Side-chain changes in a minibinder against a Mesorhizobium DUF7674 protein

The target is a DUF7674 domain-containing protein from an unclassified Mesorhizobium, and the sequence used here may represent a single domain of it.

Target sequence: MDRQNNQLAHTLDRLPRWRALAQVMLPAEFSAASINRTERCSIFAFFAEVLSSVRRAHSVEDRDELPKIYALAEWSLWHPNKQLWNAAGVSFYEHAFDHCTDIDNVMAWIAPKTRAAVSGLWDVHLEPAALERVKRASQSVHWSHQRECDVALQTAIAALNAPVAAA

Starting binder, 76 residues: SKKDLPKEEKRKRLIRFLKWMAYQLYLLGKSLKDILKMAEAGEDLDDVLEDLEDFAANFRYYIEVTENFMKDYFLD

Here is the predicted structure of the unmutated complex.
């Protein structure tokens, strides 16, 4: 009997490459992670730029940038490649509430299953008072930006899957 | 300066770093095995090489953070 990992690989082995997706969705962050380098940037260097951008995007309520950031972070966290999962976790989600004044606003962008998956990082990383507020928000705040994130991701995937002559 | 931290605090941070790095290298090893499986399965060579370049970039990152940790806490 064919096992789930082999069946899924056959059916979904065309998952986008993270660099291609990053370049389409967040070109400024991808470019910044690559500046002054002769070698390809790591997924960790990329998420360090993304983390910087998310704070800026929240400060101005950037409704074009925020869905792309959170969609790509979620996609990376649930990717079969554990390096992507790990980078999204430790370089983005672990720090999502650092210096955060509006925890509910940030939490509204994070899927409930993702909150559960990364809560251990918050337990270790956050000071007790901040952790208490984040845990409360994790249990009570509605995931209200799912549609925006889904659209941003599907738009990017469609762009990558366009015919070769598509420009 | 982190070099001025008490020895006990430096030891605790070193242990935390080593645990984190050991896990990173475990994951890196799994990614290399996946690349090997792709190559053995006859996957597109461009795809295999892109994954190998990602492996190299992540490996380089782990070297950099290790060197920075040593520089910050112990060297110079």
């Amino acid at each position: 009997m064919d096992r789930q990992n082999n069946q899924l690989a056959h059916t979904l082995d065309r998952l986008p490459r993270w660099r291609a997706l990053a370049q389409v969705m967040l070109p400024a962050e991808f470019s910044a992670a690559s500046i002054n380098r002769t070698e390809r940037c790591s997924i960790f260097a990329f998420f360090a730029e993304v983390l910087s951008s998310v704070r800026r995007a929240h400060s101005v309520e950037d409704r074009d940038e925020l869905p792309k950031i959170y969609a790509l972070a979620e996609w990376s966290l649930w990717h079969p490649n554990k390096q992507l999962w790990n980078a999204a976790g430790v370089s983005f989600y672990e720090h999502a509430f650092d210096h955060c004044t509006d925890i509910d606003n940030v939490m509204a962008w994070i899927a409930p299953k993702t909150r559960a998956a990364v809560s251990g990082l918050w337990d270790v990383h956050l000071e007790p008072a901040a952790l208490e507020r984040v845990k409360r928000a994790s249990q009570s705040v509605h995931w209200s930006h799912q549609r925006e994130c889904d659209v941003a991701l599907q738009t990017a995937i469609a762009a990558l899957n366009a015919p070769v002559a598509a420009a | 300066s982190k070099k001025d931290l008490p020895k006990e605090e430096k030891r605790k941070r070193l242990i935390r770093f080593l645990k984190w790095m050991a896990y990173q290298l475990y994951l890196l090893g799994k990614s290399l095995k996946d690349i090997l499986k792709m190559a053995e399965a006859g996957e597109d060579l461009d795809d295999v090489l892109e994954d190998l370049e990602d492996f190299a970039a992540n490996f380089r990152y782990y070297i950099e953070v290790t060197e920075n940790f040593m520089k910050d806490y112990f060297l110079d």

The binding site on the target combines an arginine-rich region (R17, R19, R37 and R40), a helical patch around F44, and a helical stretch bearing K82, Q83 and N86. The binder's second helix faces the arginines and F44, while its first helix meets K82 and N86.

All structures and binding effects described here are computed, not measured. Each candidate is made from the template, meaning the best design so far, and is compared with it.

1. D47E with A57G is predicted to make the binder less potent than the template, which is the starting design. In the template, D47 holds target R17 through a salt bridge and a backbone hydrogen bond, and A57 rests against target S42. Glutamate lengthens the acidic side chain, while glycine removes a packing methyl group and tends to destabilize helices. Either could matter, but the candidate cannot be placed reliably on the target.

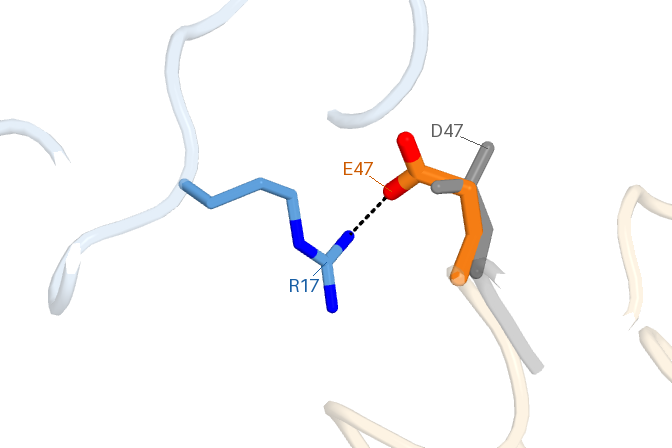
D47E beside target R17, with the old side chain in gray, the new one in orange and the target in blue. Each close-up shows one of several predicted models, with close polar atoms joined by dashes; the discussion ignores those that don't recur across predictions.

2. The candidate with E53D and A57W is modelled as a weaker binder than the template. E53 lies along target R40 and pairs with its charge, which a shorter aspartate may struggle to do. Tryptophan may also be too large for the space that A57 fills beside target S42. These are inferences, since the new binding geometry is uncertain.

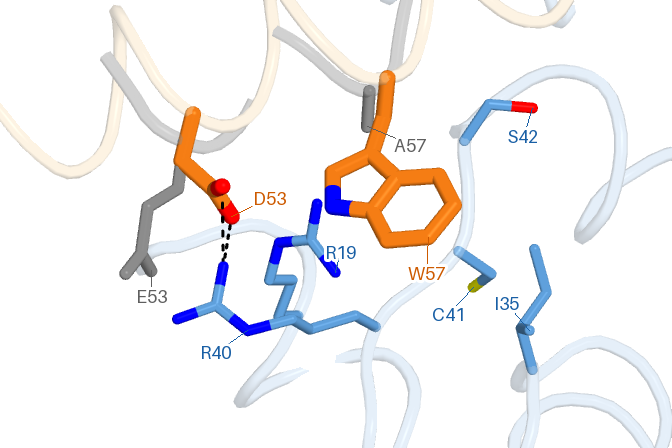
A57W and E53D near target R19, R40, C41 and S42.

3. With L28T, D51T and Y61R, the predicted interface is likely worse than the template's. L28 only grazes target Q83, but D51 forms a salt bridge with target R17, and Y61 sits against target F44. No dependable pose emerges. Removing an acid and exchanging an aromatic ring for a positive charge plausibly suits this arginine-rich site poorly.

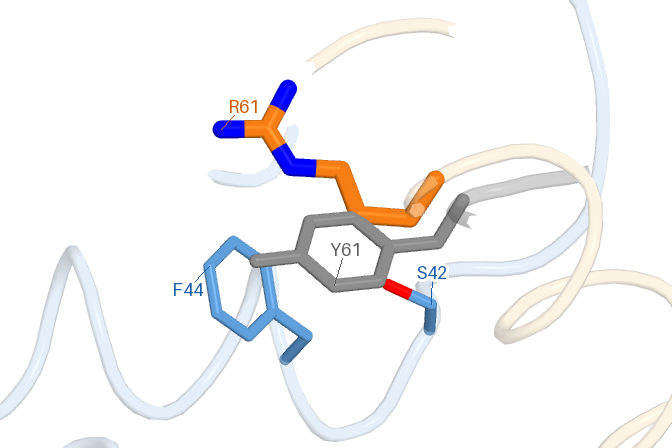
Y61R beside target S42 and F44.

4. Carrying D54W and R60H, the binder is expected to attach far less firmly. D54 hydrogen-bonds to target W18 and pairs with target R19, a double role that bulky, neutral tryptophan is unlikely to fill. R60H might ease repulsion from target R37, though it also alters a contact with target E39. Without a reliable model of the complex, the new contacts remain unknown.

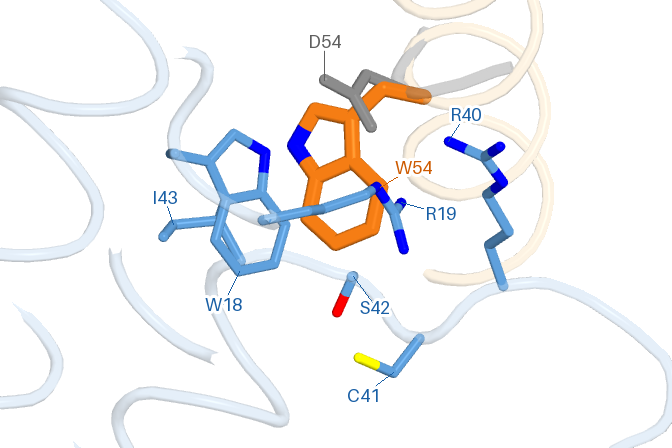
D54W laid onto the template's pose, among target W18, R19, R40 and I43.

5. The L28Q, A57T and R60T candidate is predicted to be less able to bind. In the template, L28 lies at the edge of target Q83, A57 touches target S42, and R60 touches target E39. The candidate's placement is unresolved, but threonine branches close to the backbone, so introducing it twice could strain the second helix or crowd the target.

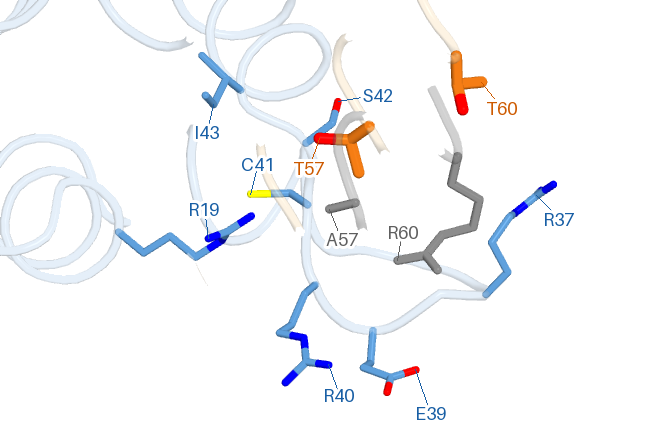
A57T and R60T facing target R37, E39, R40 and S42.

6. I'd call D54E with Y62H a predicted winner by a wide margin. E54 keeps the links to target W18 and R19 and adds a salt bridge to target R40. H62 stays against target F44 but loses the tyrosine's hydrogen bond to target Q83, which now bonds to binder S31. Binder D47 loses its packing against target R17. The added charge pairing or the smaller ring could explain the gain, and both changes enter the template.

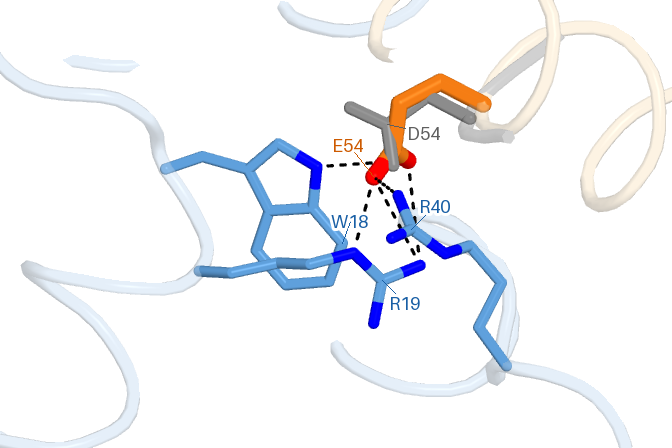
D54E with target W18, R19 and R40.

7. R13A with E54D may render the binder more potent, according to the prediction. Binder position 13 has no steady target contact before or after. The restored D54 reaches target W18, R19 and R40 just as glutamate does, suggesting that the previous gain owes more to H62 than to a longer acid. Binder S31 loses its hydrogen bond to target Q83, and binder R60 no longer sits close to target R37, which may relieve repulsion. The contacts do not show which change helps. This candidate becomes the template.

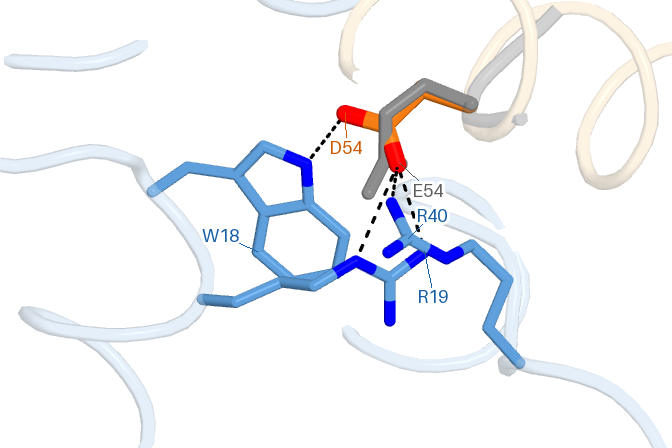
E54D with target W18, R19 and R40.

8. The D47E, E50D and R60K candidate is computed to be about as effective a binder as the template. Position 47 gives up its salt bridge with target R17 and approaches the like charge of target D13. Meanwhile D50 pairs with both target R17 and R40, and K60 preserves a salt bridge to target E39. Gains and losses may cancel, and the template stays as it is.

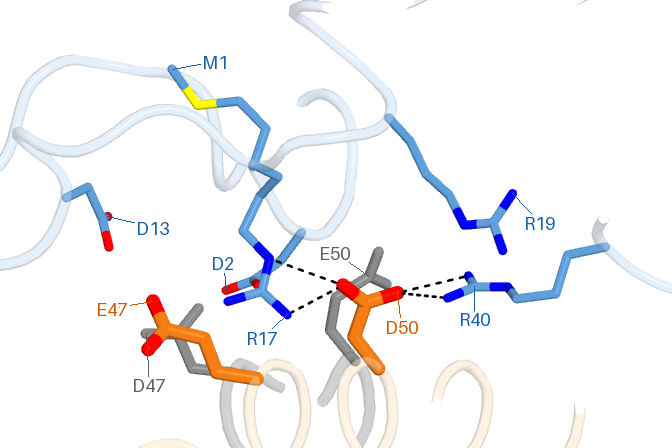
E50D and D47E near target D13, R17, R19 and R40.

9. For S31K, D51L and E53D, the modelled interface is likely far worse. The template's S31 touches target Q83, while D51 and E53 pair with target R17 and R40, respectively. The candidate has no trustworthy pose, but adding a base, deleting one acid and shortening another probably erodes the charge match.

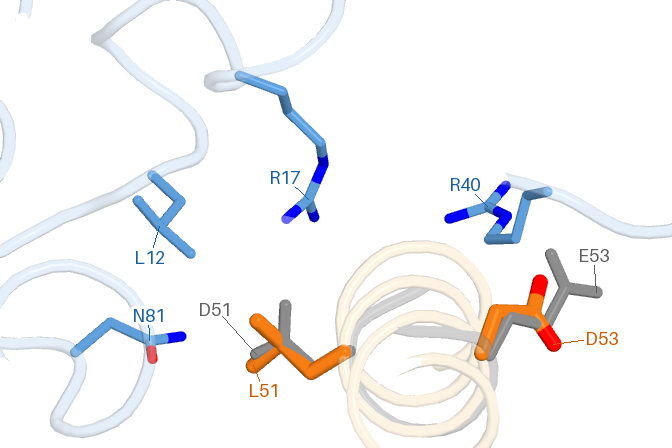
E53D and D51L laid onto the template's pose, near target L12, R17, R40 and N81.

10. With E50Y, A57T and Y61L, the binder is predicted to hold on much less firmly. E50 supplies a salt bridge to target R40, A57 fits against target R40 and S42, and Y61 covers target S42, F44 and A45. Lost charge, crowding and the missing ring are all possible causes, although the new arrangement is too uncertain to confirm any.

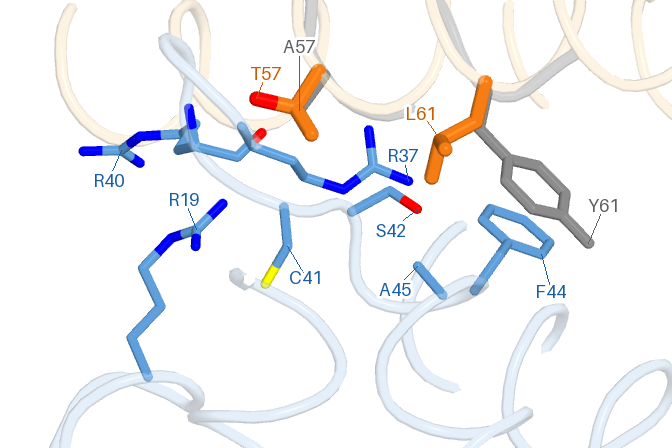
Y61L and A57T laid onto the template's pose, beside target R40, S42, F44 and A45.

11. W20K, D47N and Y61H are expected to leave the binder far less able to bind. K20 trades a glancing contact with target V90 for a salt bridge with target E94. However, N47 offers target R17 a hydrogen bond in place of a salt bridge, and H61 retains target F44 while losing S42 and A45. The first helix also loses contacts with target K82 and Q83. A new charge pair apparently cannot offset losses across both helices.

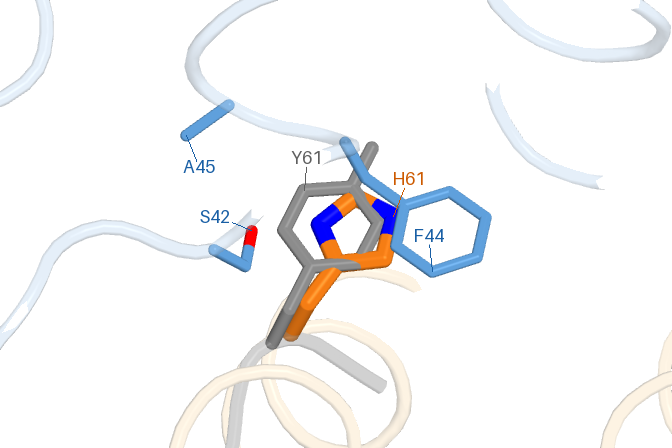
Y61H beside target S42, F44 and A45.

12. I'd rate E53Q with N58T a heavy loser in predicted binding. Q53 still lies against target R40 but cannot form the salt bridge. N58 hydrogen-bonds to the backbone of target I43 and touches target F44 and Q83, whereas T58 keeps only F44. Backbone hydrogen bonds demand precise geometry, which threonine's shorter reach may not supply, though this candidate does not separate the two changes.

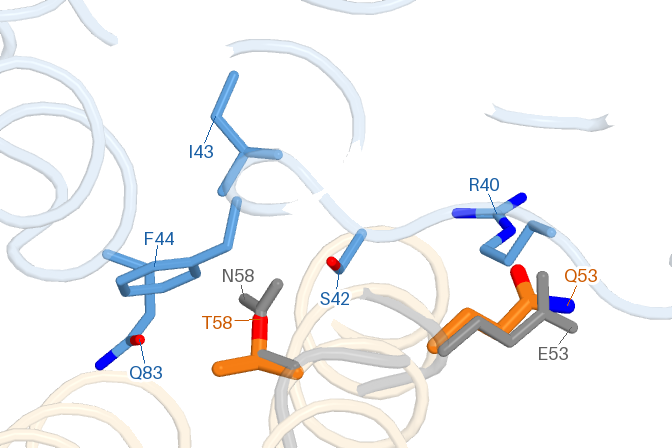
N58T and E53Q with target R40, I43, F44 and Q83.

13. E53D, D54L and H62R may make the binder far less potent, as modelled. D53 pairs with target R19 instead of R40, and L54 replaces polar links with packing against target W18, I43 and L84. R62 leaves target F44 and only brushes Q83 and N86. The whole binder shifts, gaining contacts around target R17 and W18 while its first helix loses contacts with target K82 and N86. The replaced residues may therefore help keep both helices aligned with the site.

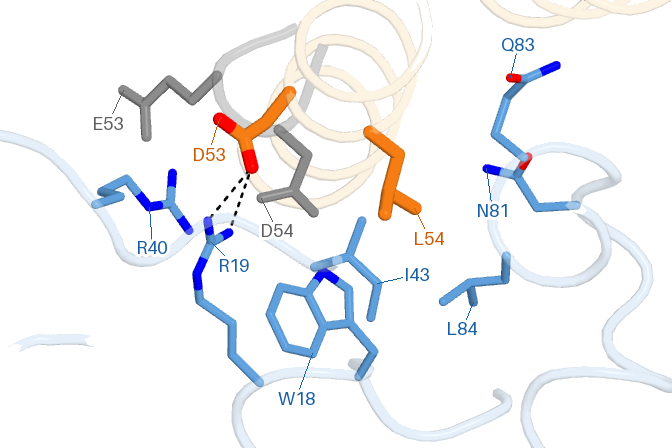
D54L and E53D among target W18, R19, R40, I43 and L84.

14. The L27S and A57S candidate is a much weaker binder in the prediction. S27 keeps a backbone hydrogen bond to target Q83 and bonds further to that residue, but gives up leucine's packing against target W85 and N86. S57 retains target S42 and loses R40. Although binder E50 gains a salt bridge to target R19, the new polar links seem a poor substitute for the lost packing.

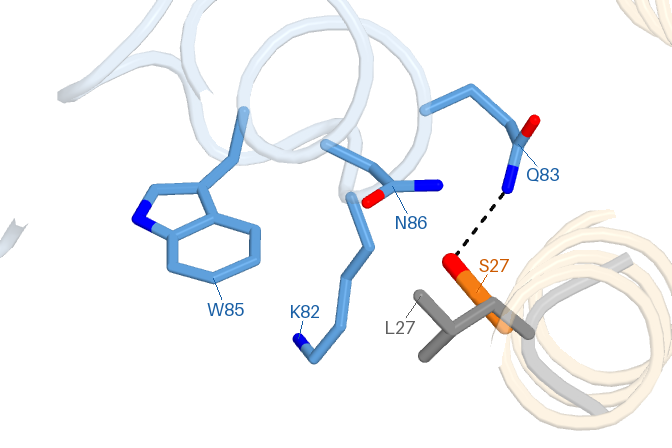
L27S beside target K82, Q83, W85 and N86.

15. With W20F, K30E and E53Q, the computed interface is likely better than the template's. F20 settles against target V90, which tryptophan hardly reaches. E30 keeps the contact with target K82 and puts an opposite charge beside it, though no salt bridge appears. Q53 stays against target R40, with a hydrogen bond replacing the salt bridge. Elsewhere, binder D47 gains a backbone hydrogen bond to target R17, and binder L28 loses its packing against target Q83. No single change can take the credit, but the tolerance of Q53 here hints that N58T is the costlier change in candidate 12. All three changes enter the template.

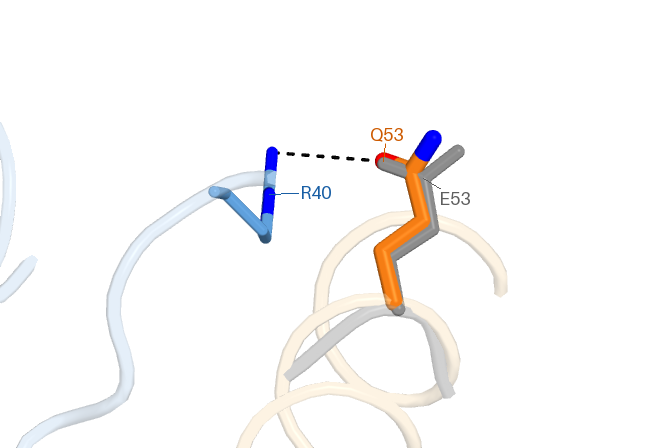
E53Q beside target R40.

16. Carrying L28F and E50D, the binder is predicted to attach less firmly. F28 makes fuller contact with target Q83, and D50 pairs with target R17 as well as R40. Binder S31, N58 and R60 also gain polar contacts. Against that, binder L27 loses its backbone hydrogen bond to target Q83, and binder D47 loses its hydrogen bond and salt bridge to target R17. These losses may dominate, but the contacts alone do not settle it. The template is retained.

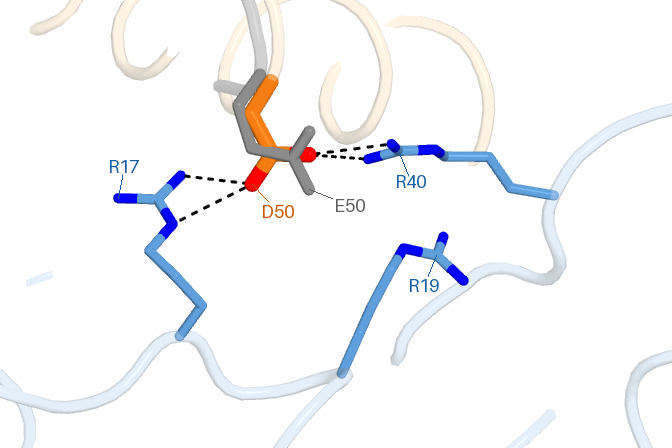
E50D with target R17, R19 and R40.

The best design overall is candidate 15, which is predicted to bind far better than the start and has a confidently modelled interface. It carries R13A, W20F, K30E, E53Q and Y62H.

Final sequence: SKKDLPKEEKRKALIRFLKFMAYQLYLLGESLKDILKMAEAGEDLDDVLEDLQDFAANFRYHIEVTENFMKDYFLD

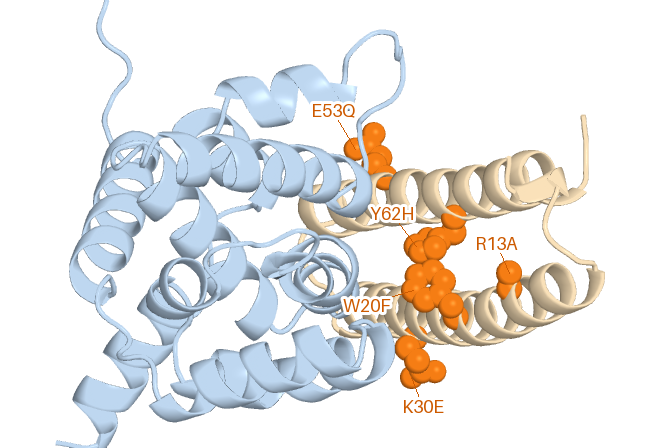
The final complex, with the target in pale blue, the binder in pale orange and the side chains that differ from the start as orange spheres.

Against this target, the predictions favor an acidic second helix. Binder D47, E50, D51 and D54 engage target R17, R19 and R40, and binder E64 meets target R37. Position 54 accommodates either acid, while position 53 appears to suit the length of glutamate or glutamine. Around target S42 and F44, the preferred binder residues are a small alanine at 57, asparagine at 58, tyrosine at 61 and histidine at 62.

On the first helix, the predictions favor phenylalanine at 20 against target V90, glutamine at 24 bonding to target N86, leucine at 27 against target W85, and acids at 30 and 34 near target K82. Because every candidate combines changes, each preference is an inference. The pattern argues against replacing the second helix's acids with hydrophobic residues, shortening 53 to aspartate, changing the size of 57, or giving up the packing of L27 and Y61 for more polar side chains.